Designing a nanobody against a sterol-binding protein

The target is a sterol-binding protein from the Bacteroidota/Chlorobiota group: MAIETLHDLFEAYQKNFVPERAEGIDATFQLHLSGEGGGDFVLRVRDGHLTIEEGVAENPTTTLRASARDWIDLSLGRANPMTLMMTGRLKVSGSIPMATKFQSMFRTG

The starting nanobody, numbered sequentially along the chain rather than by an antibody scheme: EVQLVESGGGLVQPGGSLRLSCAASGFTISSYMMAWFRQAPGKEREGVSGIIVGNGKTYYADSVKGRFTISSDNAKNTVYLQMNSLRPEDTAVYYCARDNFTPGRLFGLGIDIYWGKGTLVTVSS

Predicted complex (target, then binder):
């Protein structure tokens, strides 16, 4: 499965999302992804559903900032998130525990 | 079970020193990158210092370079942060962290990092 763009990545998020692992979660993740192919995206987890829309949420649970390239690499296991945070290439505000829990809602593989 | 327990935080005057400790259990630190992060109220959690314990390579944020020293003691399975010449802007909760990175694991999103509960450092007159 070739994932080269954010569109490819977000399709893969939707395909691999596991509703049972998101039970009882109501969270909004704001992504601000810079660089070529980037943009602002709102990922909402509610009632066991994941929705992904371009835009800016008023009061997100967690905000994440990175380049689009780094975000794709992180999502594909090509970049270590702790290294990205240490070097300022990944910035996270709001709920860190919820950002960690978000990963657990997807099939790994 | 992976656990990280920070200690050594407290109230200190500007120019003072503190030594933070992070006692790890459930894994051997020599196989991992260990780090200190900090977060002040209303701000982003930011990296302070890191160490790749196996080879001793260290990292420091520019704001702490020359004042803070990270080290490890493999026999005690513990990482330390020596903080000297403390300033009011160093006030934050300090968190010990271990990476949980697996190269090639799909959807390793966000912050798959083991965090301690944190220890408060207050630098004030």
């Amino acid at each position: 499965m070739a994932i080269e763009t954010l569109h490819d990545l977000f399709e893969a998020y939707q395909k691999n999302f596991v509703p049972e692992r998101a039970e009882g979660i109501d969270a909004t993740f704001q992504l601000h992804l810079s660089g070529e192919g980037g943009g602002d995206f709102v990922l909402r987890v509610r009632d066991g559903h994941l929705t992904i829309e371009e835009g800016v949420a008023e009061n997100p649970t967690t905000t994440l900032r990175a380049s689009a390239r780094d975000w794709i690499d992180l999502s594909l296991g090509r970049a270590n998130p702790m290294t990205l945070m240490m070097t300022g290439r990944l910035k996270v505000s709001g709920s860190i525990p919820m950002a960690t829990k978000f990963q657990s809602m997807f099939r790994t593989g | 079970e992976v656990q990280l327990v920070e200690s050594g935080g407290g109230l200190v005057q500007p120019g003072g020193s503190l030594r933070l400790s992070c006692a790890a259990s459930g894994f051997t630190i020599s196989s991992y990158m260990m780090a200190w992060f900090r977060q002040a109220p209303g701000k982003e959690r930011e990296g302070v210092s890191g160490i790749i314990v196996g080879n001793g390579k260290t990292y420091y944020a520019d704001s702490v370079k020359g004042r803070f020293t990270i080290s490890s003691d493999n026999a005690k399975n513990t990482v330390y942060l020596q903080m000297n010449s403390l300033r009011p802007e160093d006030t934050a909760v300090y968190y010990c962290a271990r990476d949980n990175f697996t190269p090639g694991r799909l959807f390793g999103l966000g912050i798959d990092i083991y965090w301690g509960k944190g220890t408060l450092v207050t630098v004030s007159s």

Every structure and outcome here is a computed prediction, and none is a laboratory measurement.

Trial 1. Phe101→Gly, Leu109→Phe and Ile113→Phe, all in the binder's CDR3 loop, are together expected to make little difference. Phe109 reaches a nonpolar patch that includes target Phe29, Leu43 and Trp71, and Phe113 spreads from target Met82 onto Pro81 and Met85. Gly101, however, has no ring to rest on target Gly77, Ala79 and Asn80. Gains and losses may cancel, and the starting sequence remains the working design.

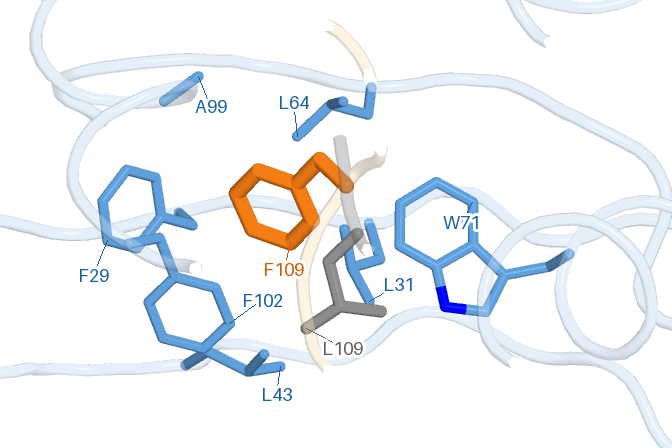
Leu109→Phe near target Phe29, Leu43 and Trp71, with the old side chain in gray, the new one in orange and the target's residues in blue. Throughout, dashed lines are the polar contacts of just the one model drawn; the discussion ignores those that don't recur across predictions.

Trial 2. Gly104→Ser is expected to neither help nor hurt. The glycine makes a backbone hydrogen bond with target Gly77, while serine only grazes that residue and Leu76. The bond seems dispensable in this setting, but the change earns no place in the working design.

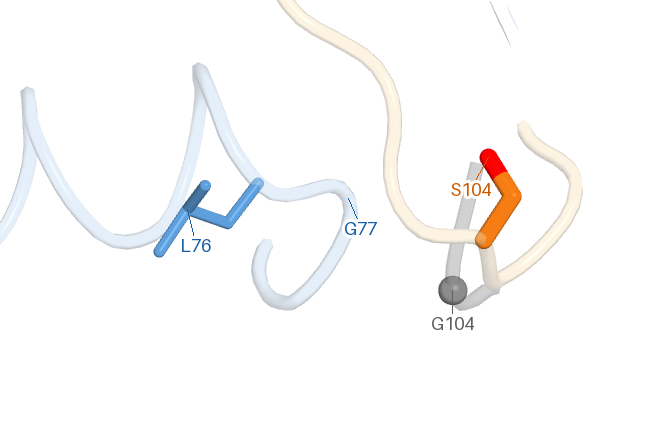
Gly104→Ser beside target Leu76 and Gly77.

Trial 3. Ala35→Phe, Asp99→Glu and Ile111→Trp are expected to hurt badly. In the working design, CDR1's Ala35 and CDR3's Asp99 both lie against target Met82, and Ile111 fits against target Met85, Val92 and Ala99. The variant cannot be placed on the target with confidence. Every replacement is larger, so crowding is plausible, though no single change can be blamed.

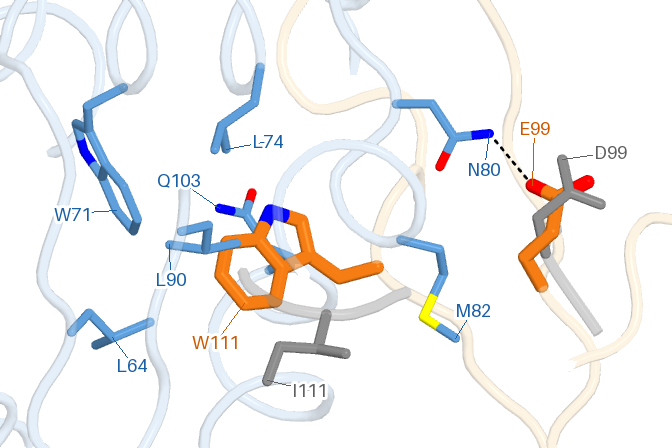
Ile111→Trp and Asp99→Glu, with target Trp71, Leu74, Asn80 and Met82.

Trial 4. Arg98→Phe, Phe101→Trp and Gly104→Pro, taken together, are expected to hurt. Binder position 98 hardly meets target Met82 with either side chain. Trp101 keeps target Gly77 and Asn80 but trades Ala79 for Pro81. Pro104 loses the bond to target Gly77, and nearby Leu106 leaves target Leu76. Serine lost those same contacts harmlessly, so they alone do not explain the decline.

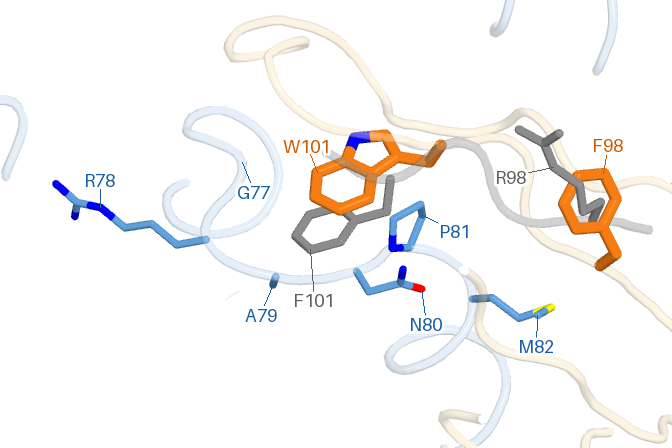
Phe101→Trp and Arg98→Phe along the target stretch from Gly77 to Met82.

Trial 5. Gly108→Ser is expected to leave things much as they are. The glycine only brushes the target, whereas serine makes a backbone hydrogen bond with target Ser75. Meanwhile, binder Phe107 loses touch with target Phe106. An added bond need not be a net gain, and Gly108 stays.

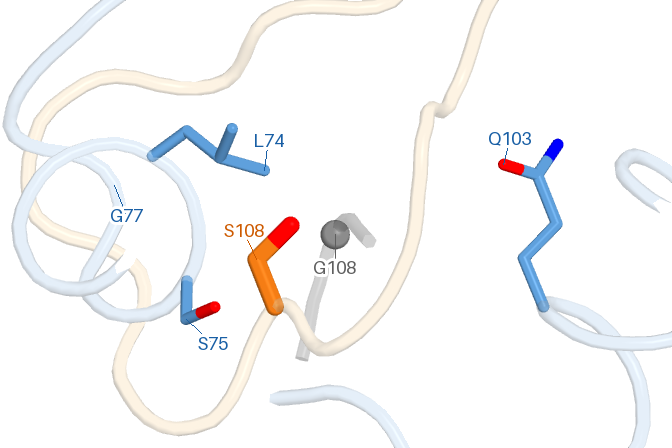
Gly108→Ser near target Leu74, Ser75 and Gln103.

Trial 6. With Phe107→His, no real difference is expected. The smaller, more polar ring gives up phenylalanine's packing against target Ala12, Tyr13, Asn16 and Phe106, but the backbone bond to target Ser75 survives. That bond may matter more than the ring in this loop arrangement. The working design keeps Phe107.

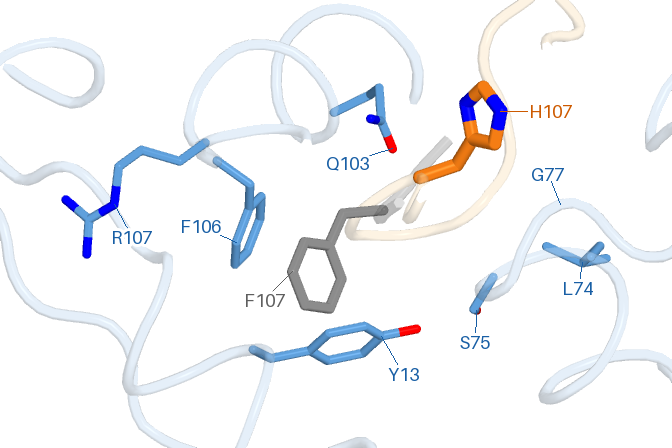
Phe107→His near target Tyr13, Ser75 and Phe106.

Trial 7. Leu106→Pro, Leu109→Ala and Ile113→Pro are expected to have little net effect. Pro106 still rests on target Leu76 and adds a backbone bond with target Gly109, while Pro113 moves from target Met82 to Thr100. Ala109 loses the leucine's hold on target Tyr13, Ser75, Phe102 and Phe106. The prolines might compensate by stiffening the loop, but none of these changes is kept.

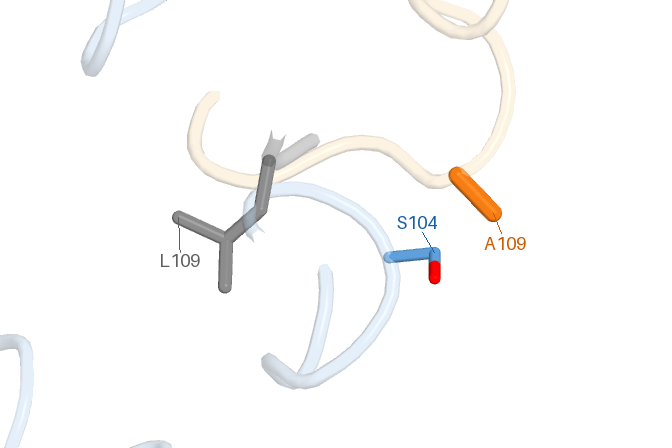
Leu109→Ala near target Ser104, with the old binder overlaid on the new pose.

Trial 8. Ala97→Phe alone is expected to hurt severely. This alanine, at the base of CDR3, is only just in reach of target Met82, and with phenylalanine there no reliable binding arrangement emerges. A large ring probably crowds the methionine or disturbs the nanobody's own packing. A residue with little contact does not necessarily have room to grow.

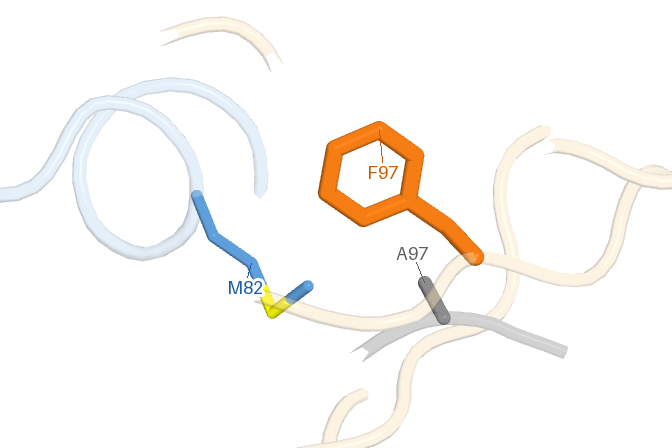
Ala97→Phe beside target Met82.

Trial 9. Phe101→Tyr, Leu106→Phe and Gly108→Leu are expected to come out about even. Tyr101 preserves the old ring's packing and adds a hydrogen bond to the backbone of target Gly77. Phe106 extends to target Ile3, and Leu108 settles against target Tyr13, Asn16 and Phe106. Binder Phe107 loses target Ala12, however, and framework Glu44 loses target Val92 and Ser93. The new contacts may simply replace old ones, and the working design stands.

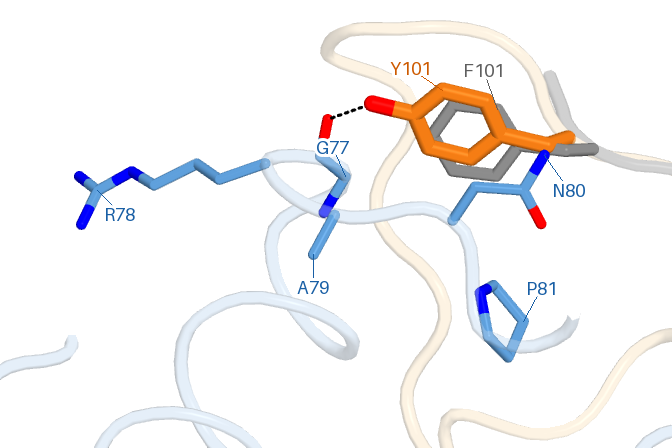
Phe101→Tyr beside target Gly77, Ala79 and Asn80.

Trial 10. Phe107→Tyr is expected to make no appreciable difference. Tyrosine retains target Ala12, Asn16 and Phe106 and the bond to Ser75, but loses Tyr13. The loop's backbone gains hydrogen bonds to target Gln103 as binder Asp112 loses its own. This looks like an even exchange, and it is not carried forward.

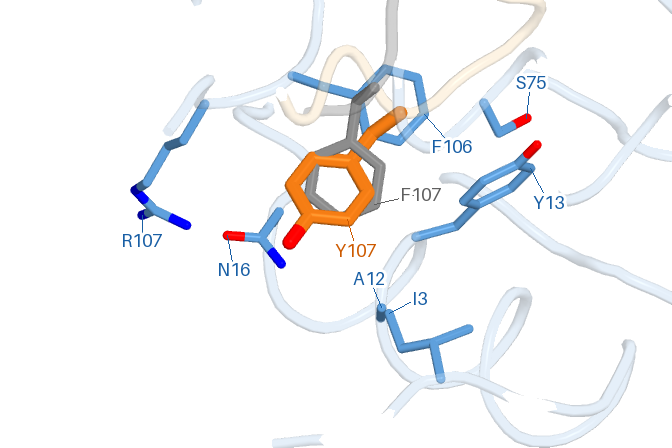
Phe107→Tyr among target Ala12, Tyr13, Asn16 and Phe106.

Trial 11. Ala35→Leu, Phe101→Arg and Leu109→Asp are expected to hurt a great deal. The model finds no convincing placement, so only the old contacts offer clues. Leu35 adds bulk beside target Met82, Arg101 replaces a ring lying along the target's Gly77 loop, and Asp109 puts a charge where leucine met target Tyr13, Phe102 and Phe106. Burying that charge would be costly, but any of these changes could contribute.

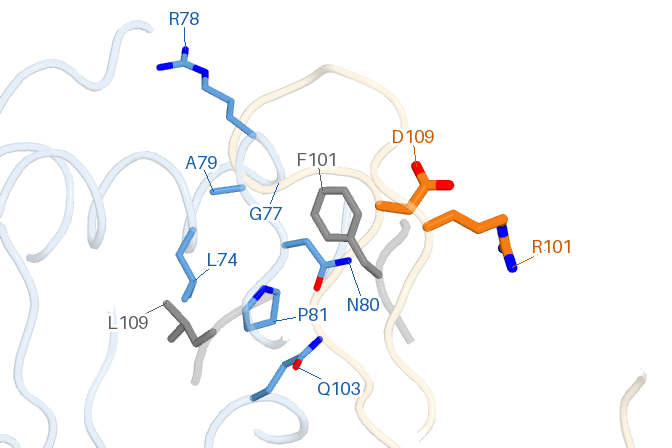
Leu109→Asp and Phe101→Arg near target Leu74, Gly77, Asn80 and Gln103, with the variant overlaid on the earlier design's pose.

Trial 12. The combination of Asp99→Ile, Arg105→Phe and Gly108→Val is expected to hurt. Isoleucine cannot reproduce the aspartate's hydrogen bond to target Asn80, and it also leaves Met82. Phe105 gains packing on target Thr108 and Gly109, while Val108 merely skims the surface. The binder shifts, taking Ala35 and Phe37 off target Met82, which suggests that the new packing is poor compensation for loosening this central contact.

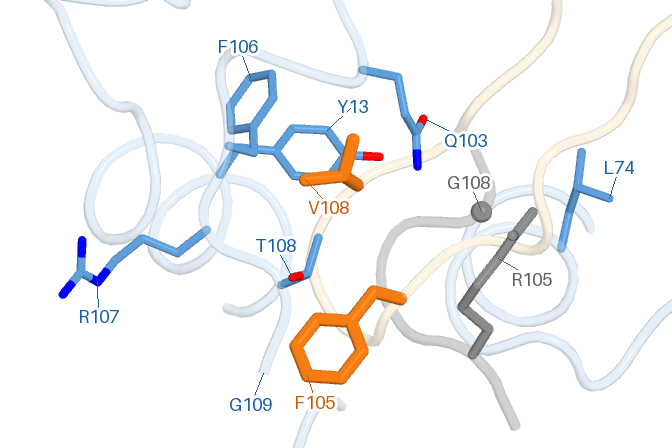
Arg105→Phe and Gly108→Val, with target Tyr13, Gln103, Thr108 and Gly109.

Trial 13. Leu109→Pro is expected to help. Proline keeps the leucine's contacts with target Tyr13, Phe102 and Phe106, and exchanges Ser75 for Leu43. Binder Phe107 moves from target Ala12, Tyr13 and Asn16 toward Ser75 and Gly77. Proline's ring is nonpolar and restricts the backbone, so it may steady the loop while still suiting this aromatic patch. The variant becomes the working design.

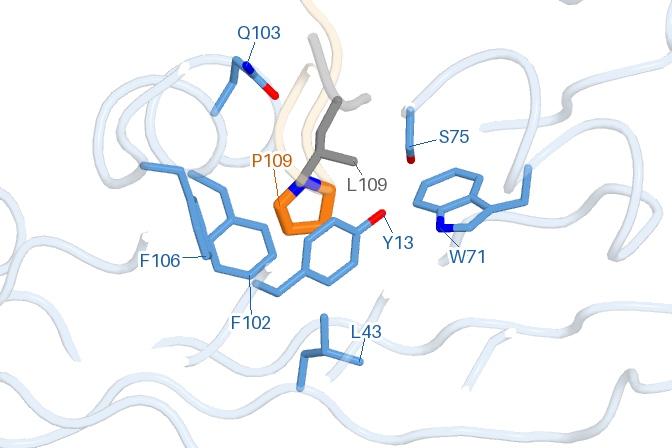
Leu109→Pro among target Tyr13, Leu43, Phe102 and Phe106.

Trial 14. Gly104→Asn, Ile111→Leu and Asp112→Glu are expected to neither help nor hurt the new working design. Asn104 keeps the backbone bond with target Gly77, and Glu112 rests on target Gln103 as the aspartate did. Leu111 stays against target Leu64 and Ala99, swapping Val92 for Leu74 and losing a backbone bond to Ala99. The chemistry is largely conserved, and the changes are set aside.

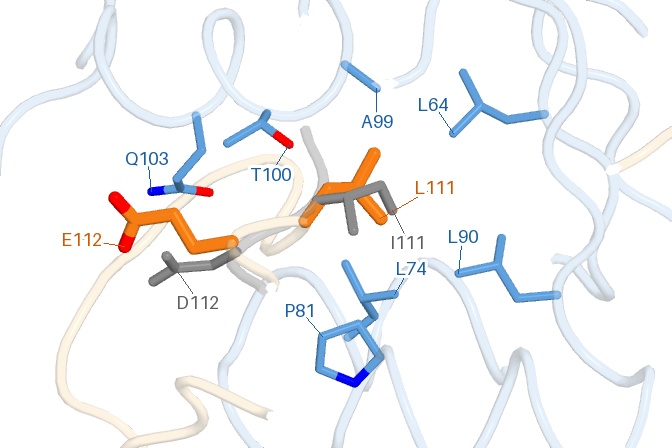
Ile111→Leu and Asp112→Glu, with target Leu64, Leu74, Ala99 and Gln103.

Trial 15. Gly104→Asp, Gly110→Asn and Ile111→Val are together expected to help. Asp104 preserves the bond with target Gly77. Where Gly110 bonded to target Gln103 through its backbone, Asn110 offers a side chain that bonds to the backbone of target Leu74 and Ser75. The smaller Val111 leaves target Leu64 and Val92, sits against Trp71, Leu74 and Ala99, and takes up a backbone bond to Gln103. Binder Phe107 loses its bond with target Ser75 but now packs against Leu9, Ala12 and Tyr13. Asparagine anchoring the end of a target helix is an appealing explanation, though credit belongs to the set. All three join Pro109 in the working design.

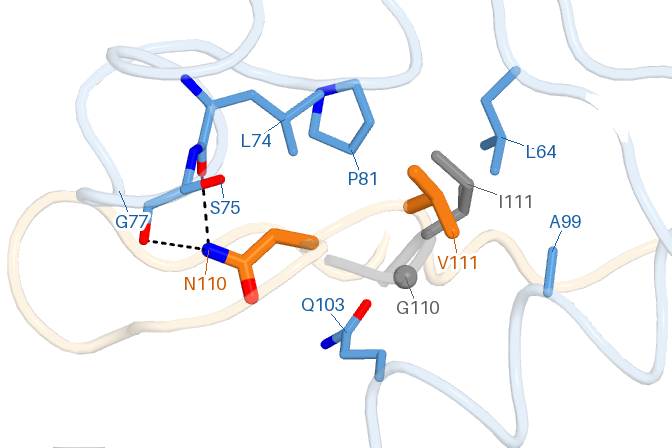
Ile111→Val and Gly110→Asn, with target Leu74, Ser75, Ala99 and Gln103.

Trial 16. Phe107→Tyr, made in this updated loop, is expected to hurt badly. Tyrosine keeps target Ala12, Asn16 and Leu76 and regains the backbone bond with Ser75, but loses Leu9 and Tyr13. The same change was neutral in trial 10. The ring may now occupy a snugger, more nonpolar site with no place for a hydroxyl, so Phe107 stays.

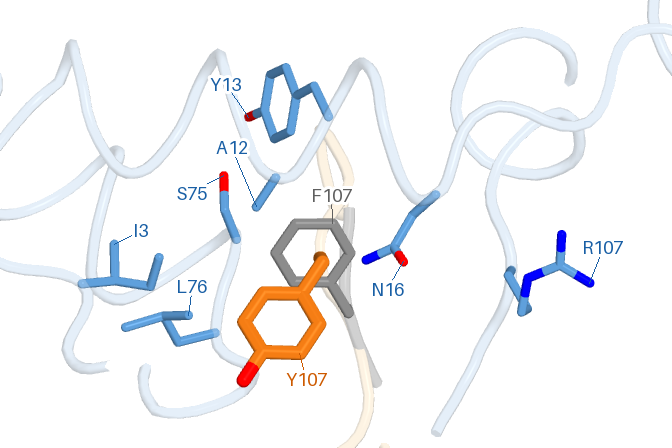
Phe107→Tyr near target Ala12, Tyr13, Asn16 and Leu76.

Trial 17. Met33→Ile, Phe107→Leu and Gly108→Thr are expected to hurt heavily. Ile33, in CDR1, still touches target Met82, and Thr108 keeps the glycine's bonds to target Ser75. Leu107 reaches target Ile3 but gives up packing on Leu9, Tyr13, Asn16 and Leu76. Binder Asn110 and Val111 also lose their bonds to target Leu74 and Gln103, respectively. Removing the ring may unsettle the loop, although this trial does not isolate it.

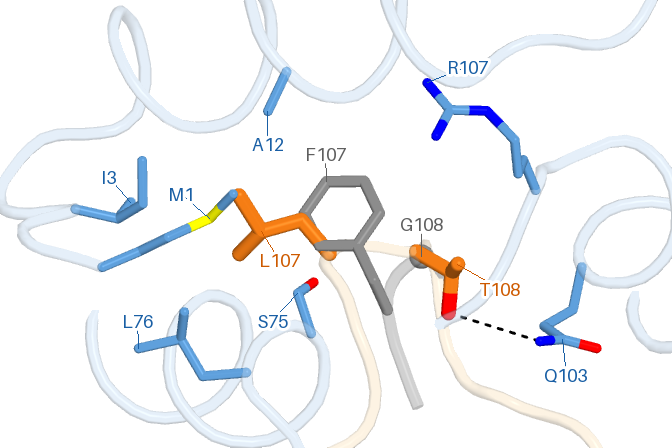
Phe107→Leu and Gly108→Thr, with target Ile3, Ala12, Ser75 and Leu76.

The best design is the one from trial 15, carrying Gly104→Asp, Leu109→Pro, Gly110→Asn and Ile111→Val. It is predicted to be far better than the start, with moderate confidence in the modelled interface.

Its sequence is: EVQLVESGGGLVQPGGSLRLSCAASGFTISSYMMAWFRQAPGKEREGVSGIIVGNGKTYYADSVKGRFTISSDNAKNTVYLQMNSLRPEDTAVYYCARDNFTPDRLFGPNVDIYWGKGTLVTVSS

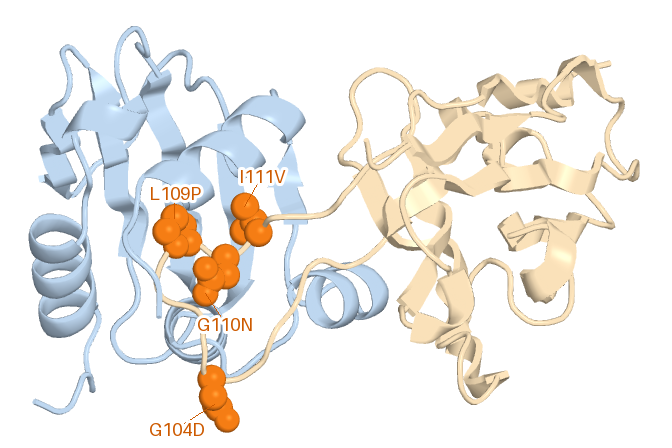
The final complex, with the target in pale blue, the binder in pale orange and the side chains that differ from the start as orange spheres.

The predictions favor a close, mostly nonpolar fit around target Met82, Met85, Met86 and Ile96, supplied by binder Met33, Ala35, Phe37, Ile113 and Trp115. Beside these, Asp99 bonds to target Asn80 and an aromatic ring at 101 covers the neighboring loop. Further along CDR3, they favor phenylalanine at 107 against target Leu9, Ala12 and Tyr13, and proline at 109 against the target's aromatic patch. Asn110, bonding to the backbone of target Leu74 and Ser75, and a compact Val111 are favored as a set with Asp104.

They argue against bulk at binder position 97 and, once the loop has these changes, tyrosine at 107. Enlarging Ala35, replacing Asp99 and putting a charge at 109 also look risky, though each was tried only alongside other changes. Extra contacts alone are often not enough, and a change that is harmless in one version of the loop can be costly in another.